The target was a regulator from Staphylococcus.

Target sequence: MDNKQVLNVESIFYYESNRKKIISELKKQHSLKLNDILFLYHLKSTNSRRISLHKVKQSIDFSLMEIHKSLTTLTEKNMAELLKSFDSIQKNVLGSN

Starting minibinder: SIEDYIEFVYELIEYLKSIFVEMEDSGENYEEEIKKFNKITKEILEVLEEIKKEGKITEEQLDKLNELLIKQIQANSKVLKAYLKKINQ

Backbone model:
């Protein structure tokens, strides 16, 4: 197996391990469910002050009830604080590797 | 597409109506939530009528619809929580 293939496999493990660490920490610190974290990540990655529920449904394949549940949870737990915490956790996880 | 977005908006309205129907006999008062839901739904339907006549969505119309849909979801948080407790018992 040449060096290029080995690096691609290691990159997949690196991203999946970091993804799991970030998700685990968000669940621990904020009692978020996986769907809440995926919703929050979508908002972070679109860098949008405007929430598009249509795009959320298309991107993450959420049902309307799942969208309703997650939006309620994220709003009650203060969306701005959760996004800030997400960034901090992501920085710590990626910086420790 | 425009058609997919319009369909999504109708589906969300019907979803929220279904929750109110499920909680109709709960003994809790949702009168204020239903009034707000009906008002927001009327505003949404007016914008959808404009879009259907024009055959396109402007950025202003899209922003207004997204804002109204968020407000509508937020107005239903109390009834959603009650519904979730009901089905988990």
């Amino acid at each position: 197996m040449d060096n290029k293939q080995v690096l691609n496999v290691e990159s997949i493990f690196y991203y999946e391990s970091n993804r799991k660490k970030i998700i685990s920490e968000l669940k621990k610190q904020h009692s978020l469910k996986l769907n809440d974290i995926l919703f929050l990540y979508h908002l972070k990655s679109t860098n949008s002050r405007r929430i598009s529920l249509h795009k959320v449904k298309q991107s993450i394949d959420f049902s309307l009830m799942e969208i309703h549940k997650s939006l309620t949870t994220l709003t009650e737990k203060n969306m701005a604080e959760l996004l800030k915490s997400f960034d901090s956790i992501q920085k710590n996880v990626l910086g420790s590797n | 597409s425009i058609e997919d977005y319009i369909e999504f908006v109708y589906e969300l309205i019907e979803y929220l109506k279904s929750i109110f129907v499920e909680m109709e006999d709960s003994g809790e008062n949702y009168e204020e939530e239903i009034k707000k839901f009906n008002k927001i739904t009327k505003e949404i339907l007016e914008v959808l009528e404009e879009i259907k006549k024009e055959g396109k969505i402007t950025e202003e119309q899209l922003d207004k619809l997204n804002e109204l849909l968020i407000k509508q979801i937020q107005a239903n948080s109390k009834v959603l929580k009650a519904y979730l407790k009901k089905i988990n018992q």

All structures and changes in binding described here were computed, with a model judging each variant's interface, and none was measured.

## Variant 1: E59L + L84V

Both changes lay on the binder's helix 3, where E59 had no steady partner and L84 rested against target K69. The variant was a much poorer predicted binder than the starting design, which remained the incumbent. It could not be placed reliably on the target. A shorter valine may have fallen short of K69, but the lost charge at 59 could also have mattered.

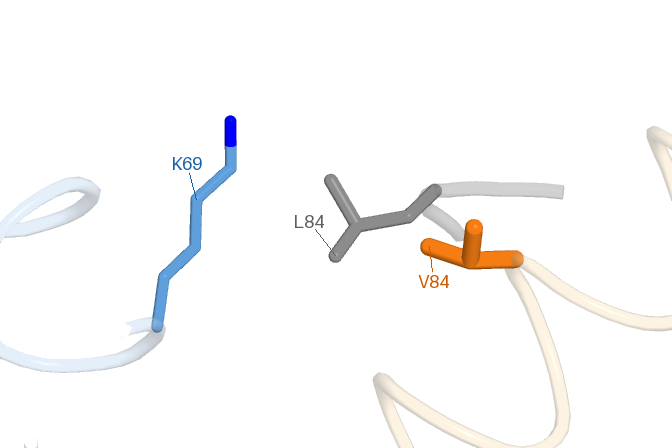
L84V near target K69, overlaid on the earlier pose, with the old side chain gray, the new one orange and target residues blue. Throughout, dashed lines are the polar contacts of just the one model drawn; a bond that most other predictions lack is treated as absent in the text.

## Variant 2: F8Y + E59Q

F8, on binder helix 1, nestled among target L53, H54, K57 and L64, while E59 made no lasting contact. Predicted affinity was far lower, and no dependable pose emerged. Tyrosine's hydroxyl may have been hard to accommodate beside the leucines, although E59 had again lost its charge too.

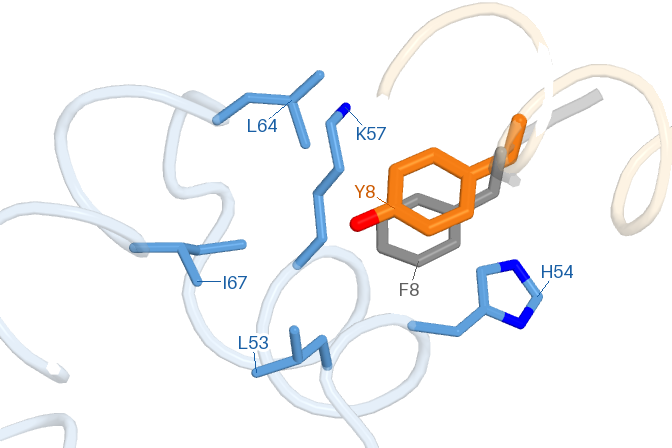
F8Y overlaid on the earlier pose, among target L53, H54, K57, L64 and I67.

## Variant 3: Y5M + F8A

Two aromatics on binder helix 1 were replaced: Y5, which leaned on target H54, and F8, which shared H54 and also met L53, K57 and L64. This variant came out far behind in the prediction, with its placement uncertain. Removing both rings probably stripped much of the packing from this end of the helix.

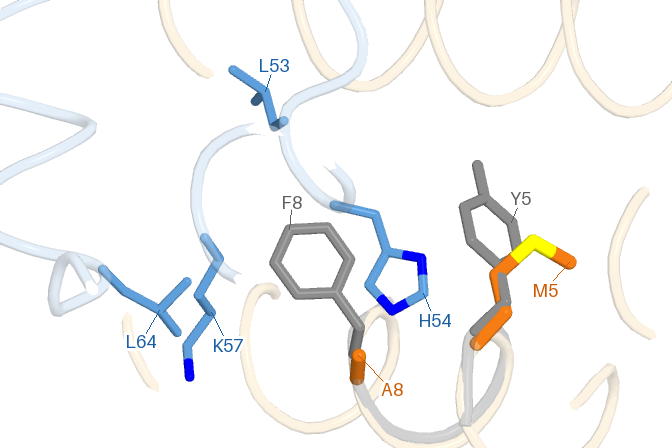
Y5M + F8A overlaid on the earlier pose, beside target L53, H54, K57 and L64.

## Variant 4: N66D + I70V

On binder helix 3, N66 lay against target S52, and I70 against I51 and L53. The pair was predicted to be beneficial, and this variant became the incumbent. D66 kept S52 and added packing and a salt bridge with target R50, while V70 retained the isoleucine's partners. A second acid beside that arginine, joining binder D63, was a plausible source of the gain, though neither change was tested alone.

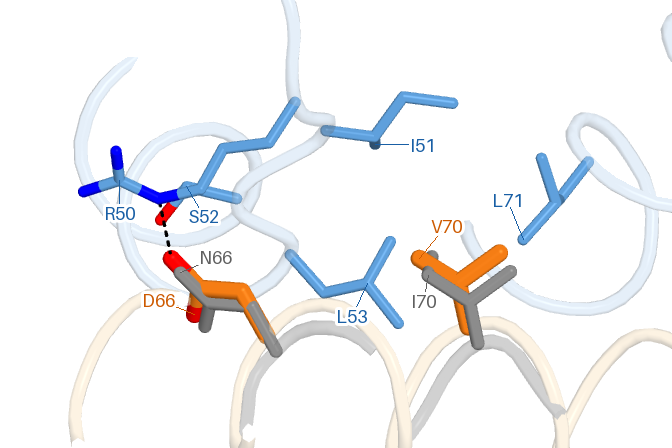
N66D + I70V with target R50, I51, S52, L53 and L71.

## Variant 5: V70I + K81R

Binder V70 sat against target I51 and L53, and K81, farther along helix 3, formed a salt bridge with target E76. The variant was a poorer predicted binder than the incumbent. I70 and R81 kept the same partners, but binder Q74 lost its packing on target L71. The bulkier side chains may have shifted the helix a little.

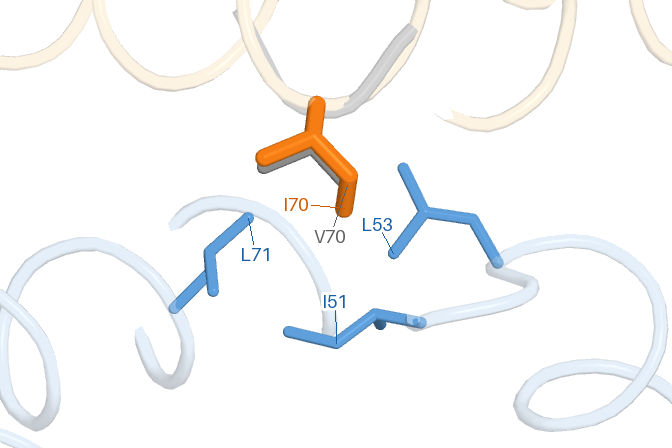
V70I beside target I51, L53 and L71.

## Variant 6: L12G + K81E

L12, on binder helix 1, only grazed target L53 and L64, and K81 was paired with target E76. The changes were predicted to be strongly deleterious, leaving no trustworthy model of the complex. Glutamate would be expected to repel E76, and glycine tends to destabilize a helix, so either could have been responsible.

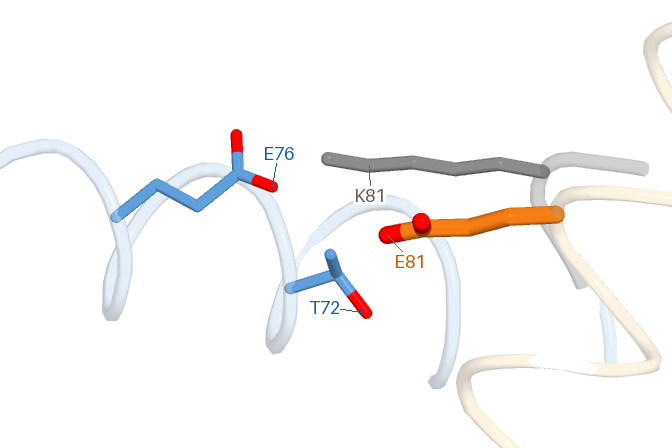
K81E with target T72 and E76.

## Variant 7: Y5A + L69F

Binder Y5 rested on target H54, while L69, on binder helix 3, brushed target L53. Predicted affinity was much lower, and the binder found no convincing position. Alanine could not have replaced the ring's surface against H54, and phenylalanine at 69 may have crowded its surroundings.

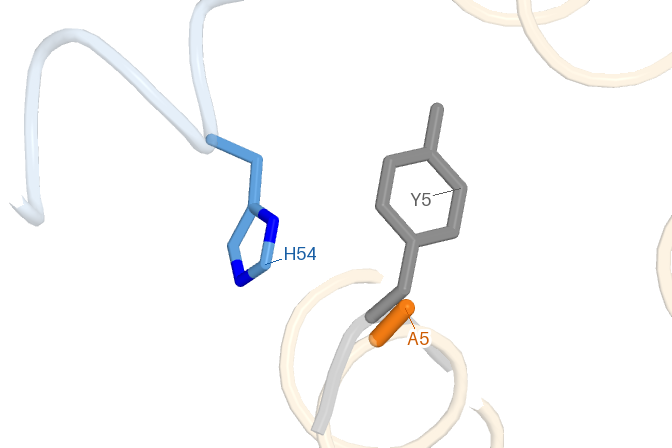
Y5A overlaid on the earlier pose, next to target H54.

## Variant 8: Q74Y + K81R

On binder helix 3, Q74 touched target L71 and hydrogen-bonded to T75, and K81 bridged to target E76. The variant came out behind in the prediction. Y74 kept those contacts and added packing on T75, and R81 kept the salt bridge and gained a hydrogen bond to target T73. However, a backbone hydrogen bond between binder N76 and target H68 disappeared. K81R had now featured in two setbacks, hinting that lysine suited the position better.

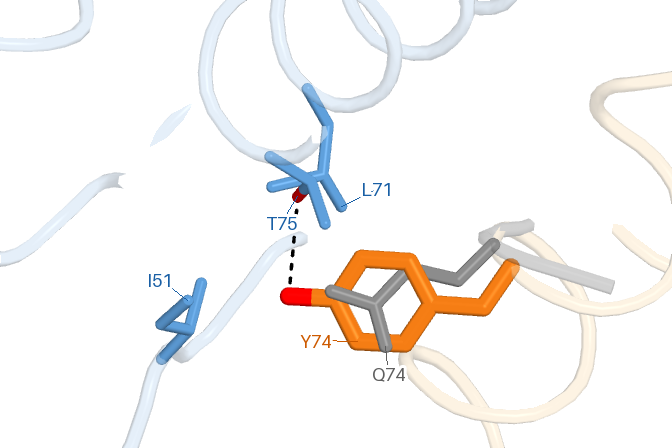
Q74Y with target I51, L71 and T75.

## Variant 9: F8N + Y15F

Binder F8 occupied the patch formed by target L53, H54, K57 and L64. Farther along helix 1, Y15 lay against target L64, M65 and H68 and hydrogen-bonded to the histidine. This was a far poorer predicted binder, with no well-defined pose. A small, polar asparagine probably matched the patch badly, and phenylalanine at 15 lacked the hydroxyl for a side-chain hydrogen bond.

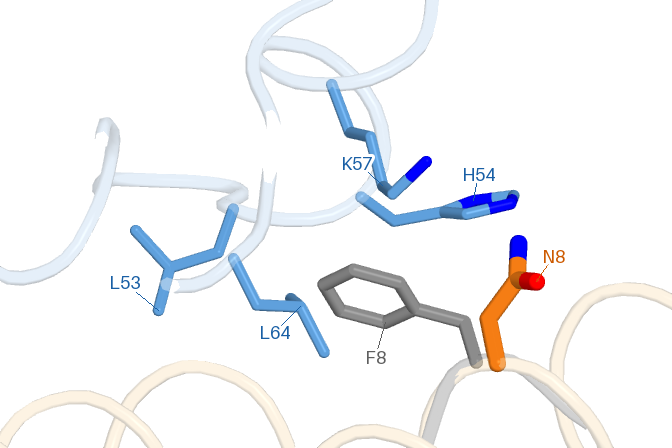
F8N overlaid on the earlier pose, among target L53, H54, K57 and L64.

## Variant 10: I73V + Q74L

Binder I73 pressed against target H68 and L71, with a backbone hydrogen bond to H68, and its neighbor Q74 touched L71 and hydrogen-bonded to T75. Predicted affinity was higher, and both changes passed into the new incumbent. V73 preserved the isoleucine's contacts, while L74 gave up the hydrogen bond and packed against both L71 and T75. This stretch of target helix seemed to favor aliphatic packing, though the two contributions could not be separated.

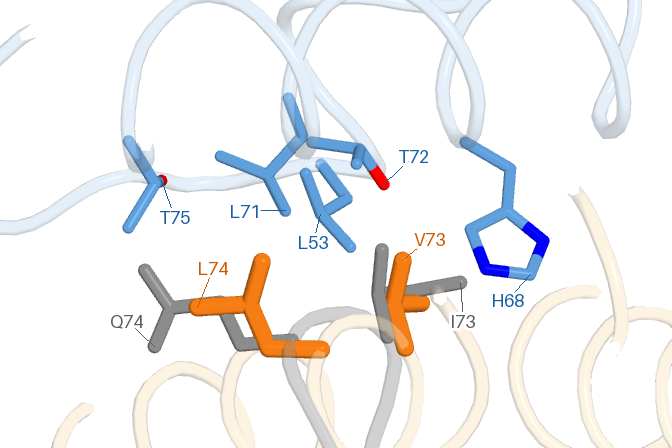
I73V + Q74L with target L53, H68, L71, T72 and T75.

## Variant 11: E11Q + V70I

E11, on binder helix 1, made only glancing contact with target L64, and V70 lay against target I51 and L53. The pair was predicted to be neutral and was not kept. Q11 stayed peripheral, while I70 additionally reached target L71. Position 70 apparently tolerated either branched residue, which cast more suspicion on K81R in variant 5.

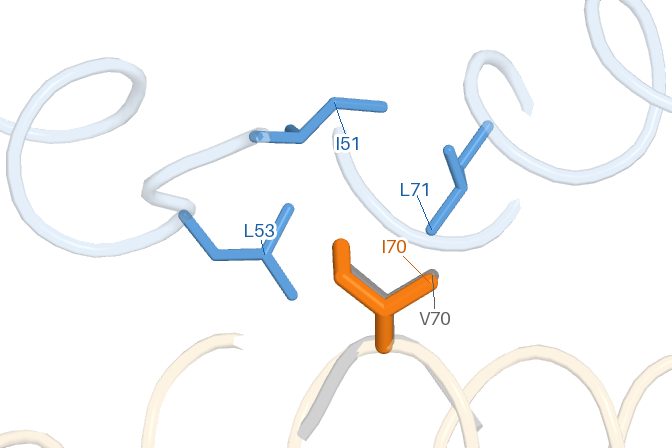
V70I near target I51, L53 and L71.

## Variant 12: L16F + L80Y

L16, on binder helix 1, skimmed target H68, and L80, on helix 3, packed against H68 and K69. The variant fell far behind in the prediction, and its docking was unresolved. Two larger rings near the same histidine may have crowded each other, or the tyrosine hydroxyl may have lacked a partner.

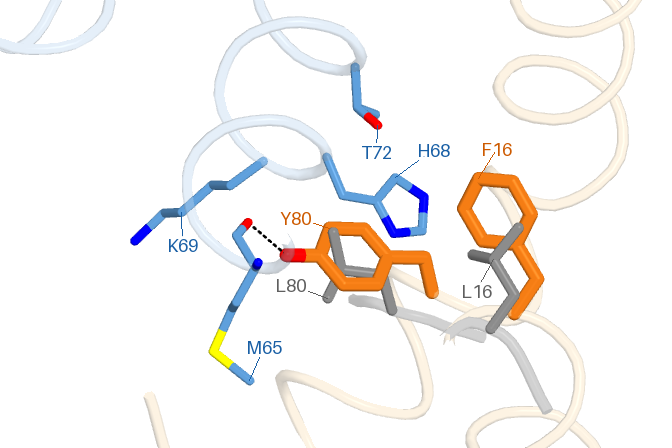
L16F + L80Y with target M65, H68, K69 and T72.

## Variant 13: I19V + V73A

Binder I19, on helix 1, was at the edge of target H68, whereas V73 sat against H68 and L71 and made a backbone hydrogen bond to H68. Predicted affinity dropped sharply, and no credible pose remained. Shortening both side chains probably left the area around H68 underfilled.

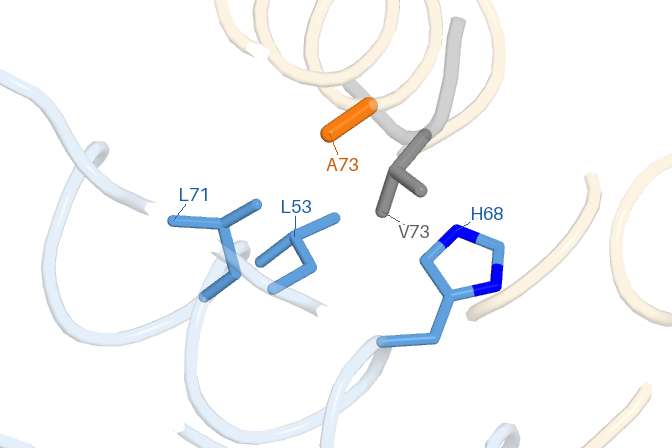
V73A overlaid on the earlier pose, beside target L53, H68 and L71.

## Variant 14: L69Q + L80F

Binder L69 had marginal contact with target L53, and L80 lay against target H68 and K69. The variant came out about level in the prediction, so the incumbent stood. Q69 remained marginal, F80 extended to target M65, and binder N76 gained packing on H68. Meanwhile, binder F8 lost target L64, D66 lost its salt bridge to R50, and S77 lost its packing on T72. The gains and losses may have cancelled.

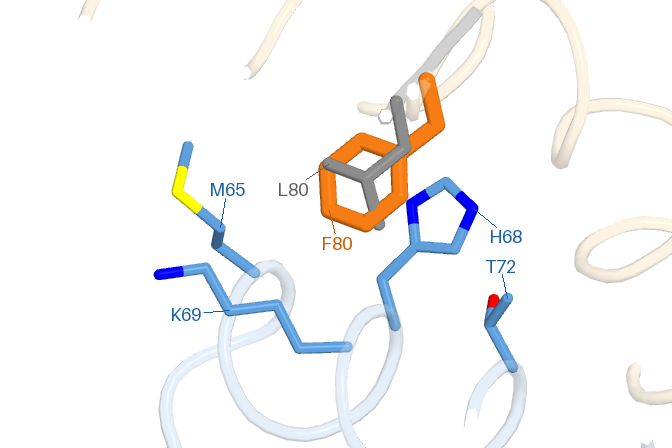
L80F with target M65, H68, K69 and T72.

## Variant 15: N76S + L80F

On binder helix 3, N76 lightly touched target H68, and L80, a turn away, rested on H68 and K69. This variant was a better predicted binder and took over as the incumbent. S76 stayed at the fringe of H68, while F80 spanned target M65, H68 and K69, and binder Y83 lost its contact with M65. Since L80F had brought no net gain alongside L69Q, its companion seemed to matter. Serine may have made room for the ring, or keeping binder L69 may have let the benefit show.

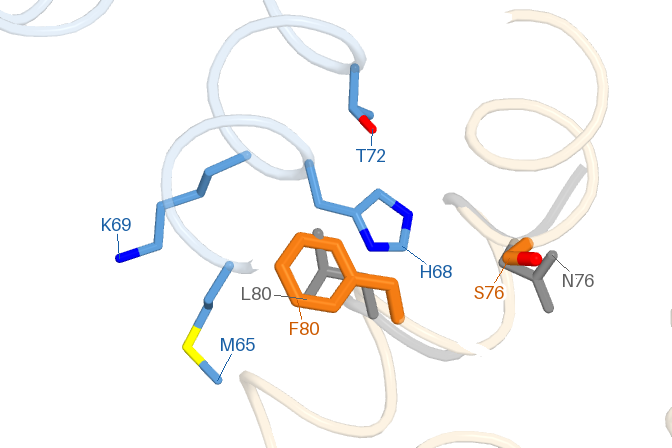
N76S + L80F with target M65, H68, K69 and T72.

## Variant 16: V73I + F80V

Binder V73 contacted target H68 and L71, and F80 covered M65, H68 and K69. The combination was predicted to be markedly deleterious. I73 kept its contacts and added target L53, but V80 reached only H68. Binder Y15 lost both its packing and its hydrogen bond with H68, although binder S76 gained a hydrogen bond there and L84 picked up target M65. Isoleucine at 73 had been tolerated in earlier incumbents, so the small residue at 80 was the likelier cause.

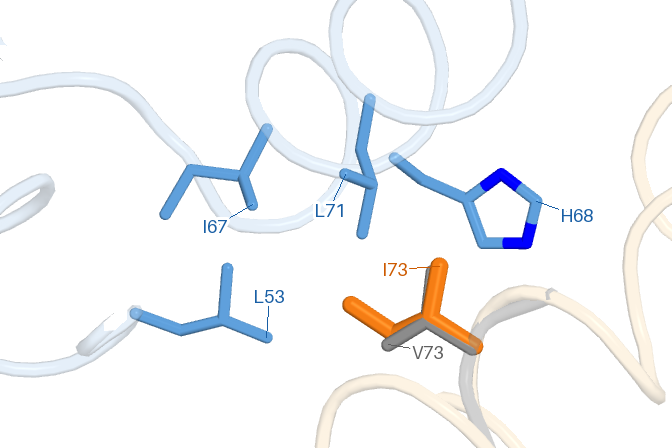
V73I with target L53, I67, H68 and L71.

## Variant 17: Y5A + D66F

Binder Y5 lay on target H54, and D66 touched target R50 and S52, forming a salt bridge with the arginine. The result was a much poorer predicted binder that could not be positioned with any certainty. Phenylalanine could not supply the salt bridge, but Y5A had also appeared in an earlier steep decline, so the cause remained ambiguous.

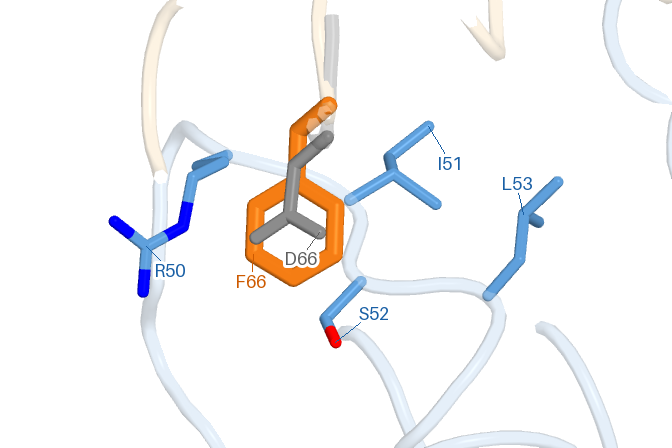
D66F overlaid on the earlier pose, beside target R50, I51, S52 and L53.

## Variant 18: E11D + Y15H

On binder helix 1, E11 grazed target L64, while Y15 packed against L64, M65 and H68 and hydrogen-bonded to H68. Predicted affinity was lower, and the incumbent was retained. D11 remained peripheral, and H15 kept the hydrogen bond and the contacts with L64 and M65 but no longer packed on H68. The smaller ring may have covered too little surface, and aspartate's weaker helix preference could have contributed.

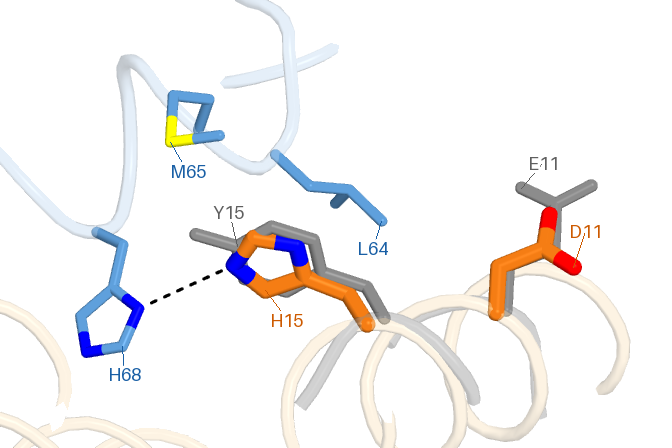
E11D + Y15H with target L64, M65 and H68.

## The final design and the target's preferences

Variant 15 was the best design overall, carrying N66D + I70V + I73V + Q74L + N76S + L80F. It was a far better predicted binder than the starting design, and its interface was modelled with confidence.

Final sequence: SIEDYIEFVYELIEYLKSIFVEMEDSGENYEEEIKKFNKITKEILEVLEEIKKEGKITEEQLDKLDELLVKQVLASSKVFKAYLKKINQ

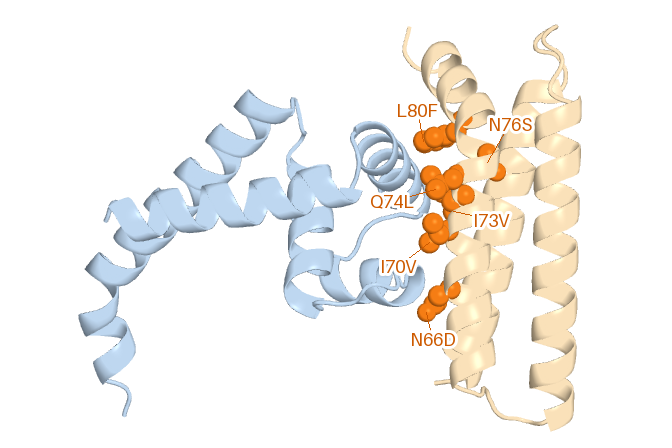
The final complex, with the target pale blue, the binder pale orange and side chains that differ from the start shown as orange spheres.

Because changes came in pairs, preferences at single positions remained inferences. On binder helix 1, the predictions favored keeping the aromatics: Y5 against target H54, F8 among L53, H54, K57 and L64, and Y15 across L64, M65 and H68, with a hydrogen bond to H68.

On binder helix 3, they favored complementary charges on either side of a mostly nonpolar middle. D63 and D66 paired with target R50, which binder L62 also packed against, and K81 paired with target E76. Between them, valine or isoleucine at 70 suited target I51 and L53, V73 suited H68 and L71, and L74 suited L71 and T75. Binder S77 hydrogen-bonded to target T72. F80, accompanied by a small serine at 76, covered target M65, H68 and K69, with binder L84 also resting on K69.

The predictions disfavored variants that replaced the helix 1 aromatics, shrank binder position 73 to alanine or 80 to valine, placed large rings at 16 and 80 together, put phenylalanine at 66, or exchanged K81 for glutamate or arginine. Extra contacts alone did not ensure higher predicted affinity, particularly when existing ones around target H68 were lost.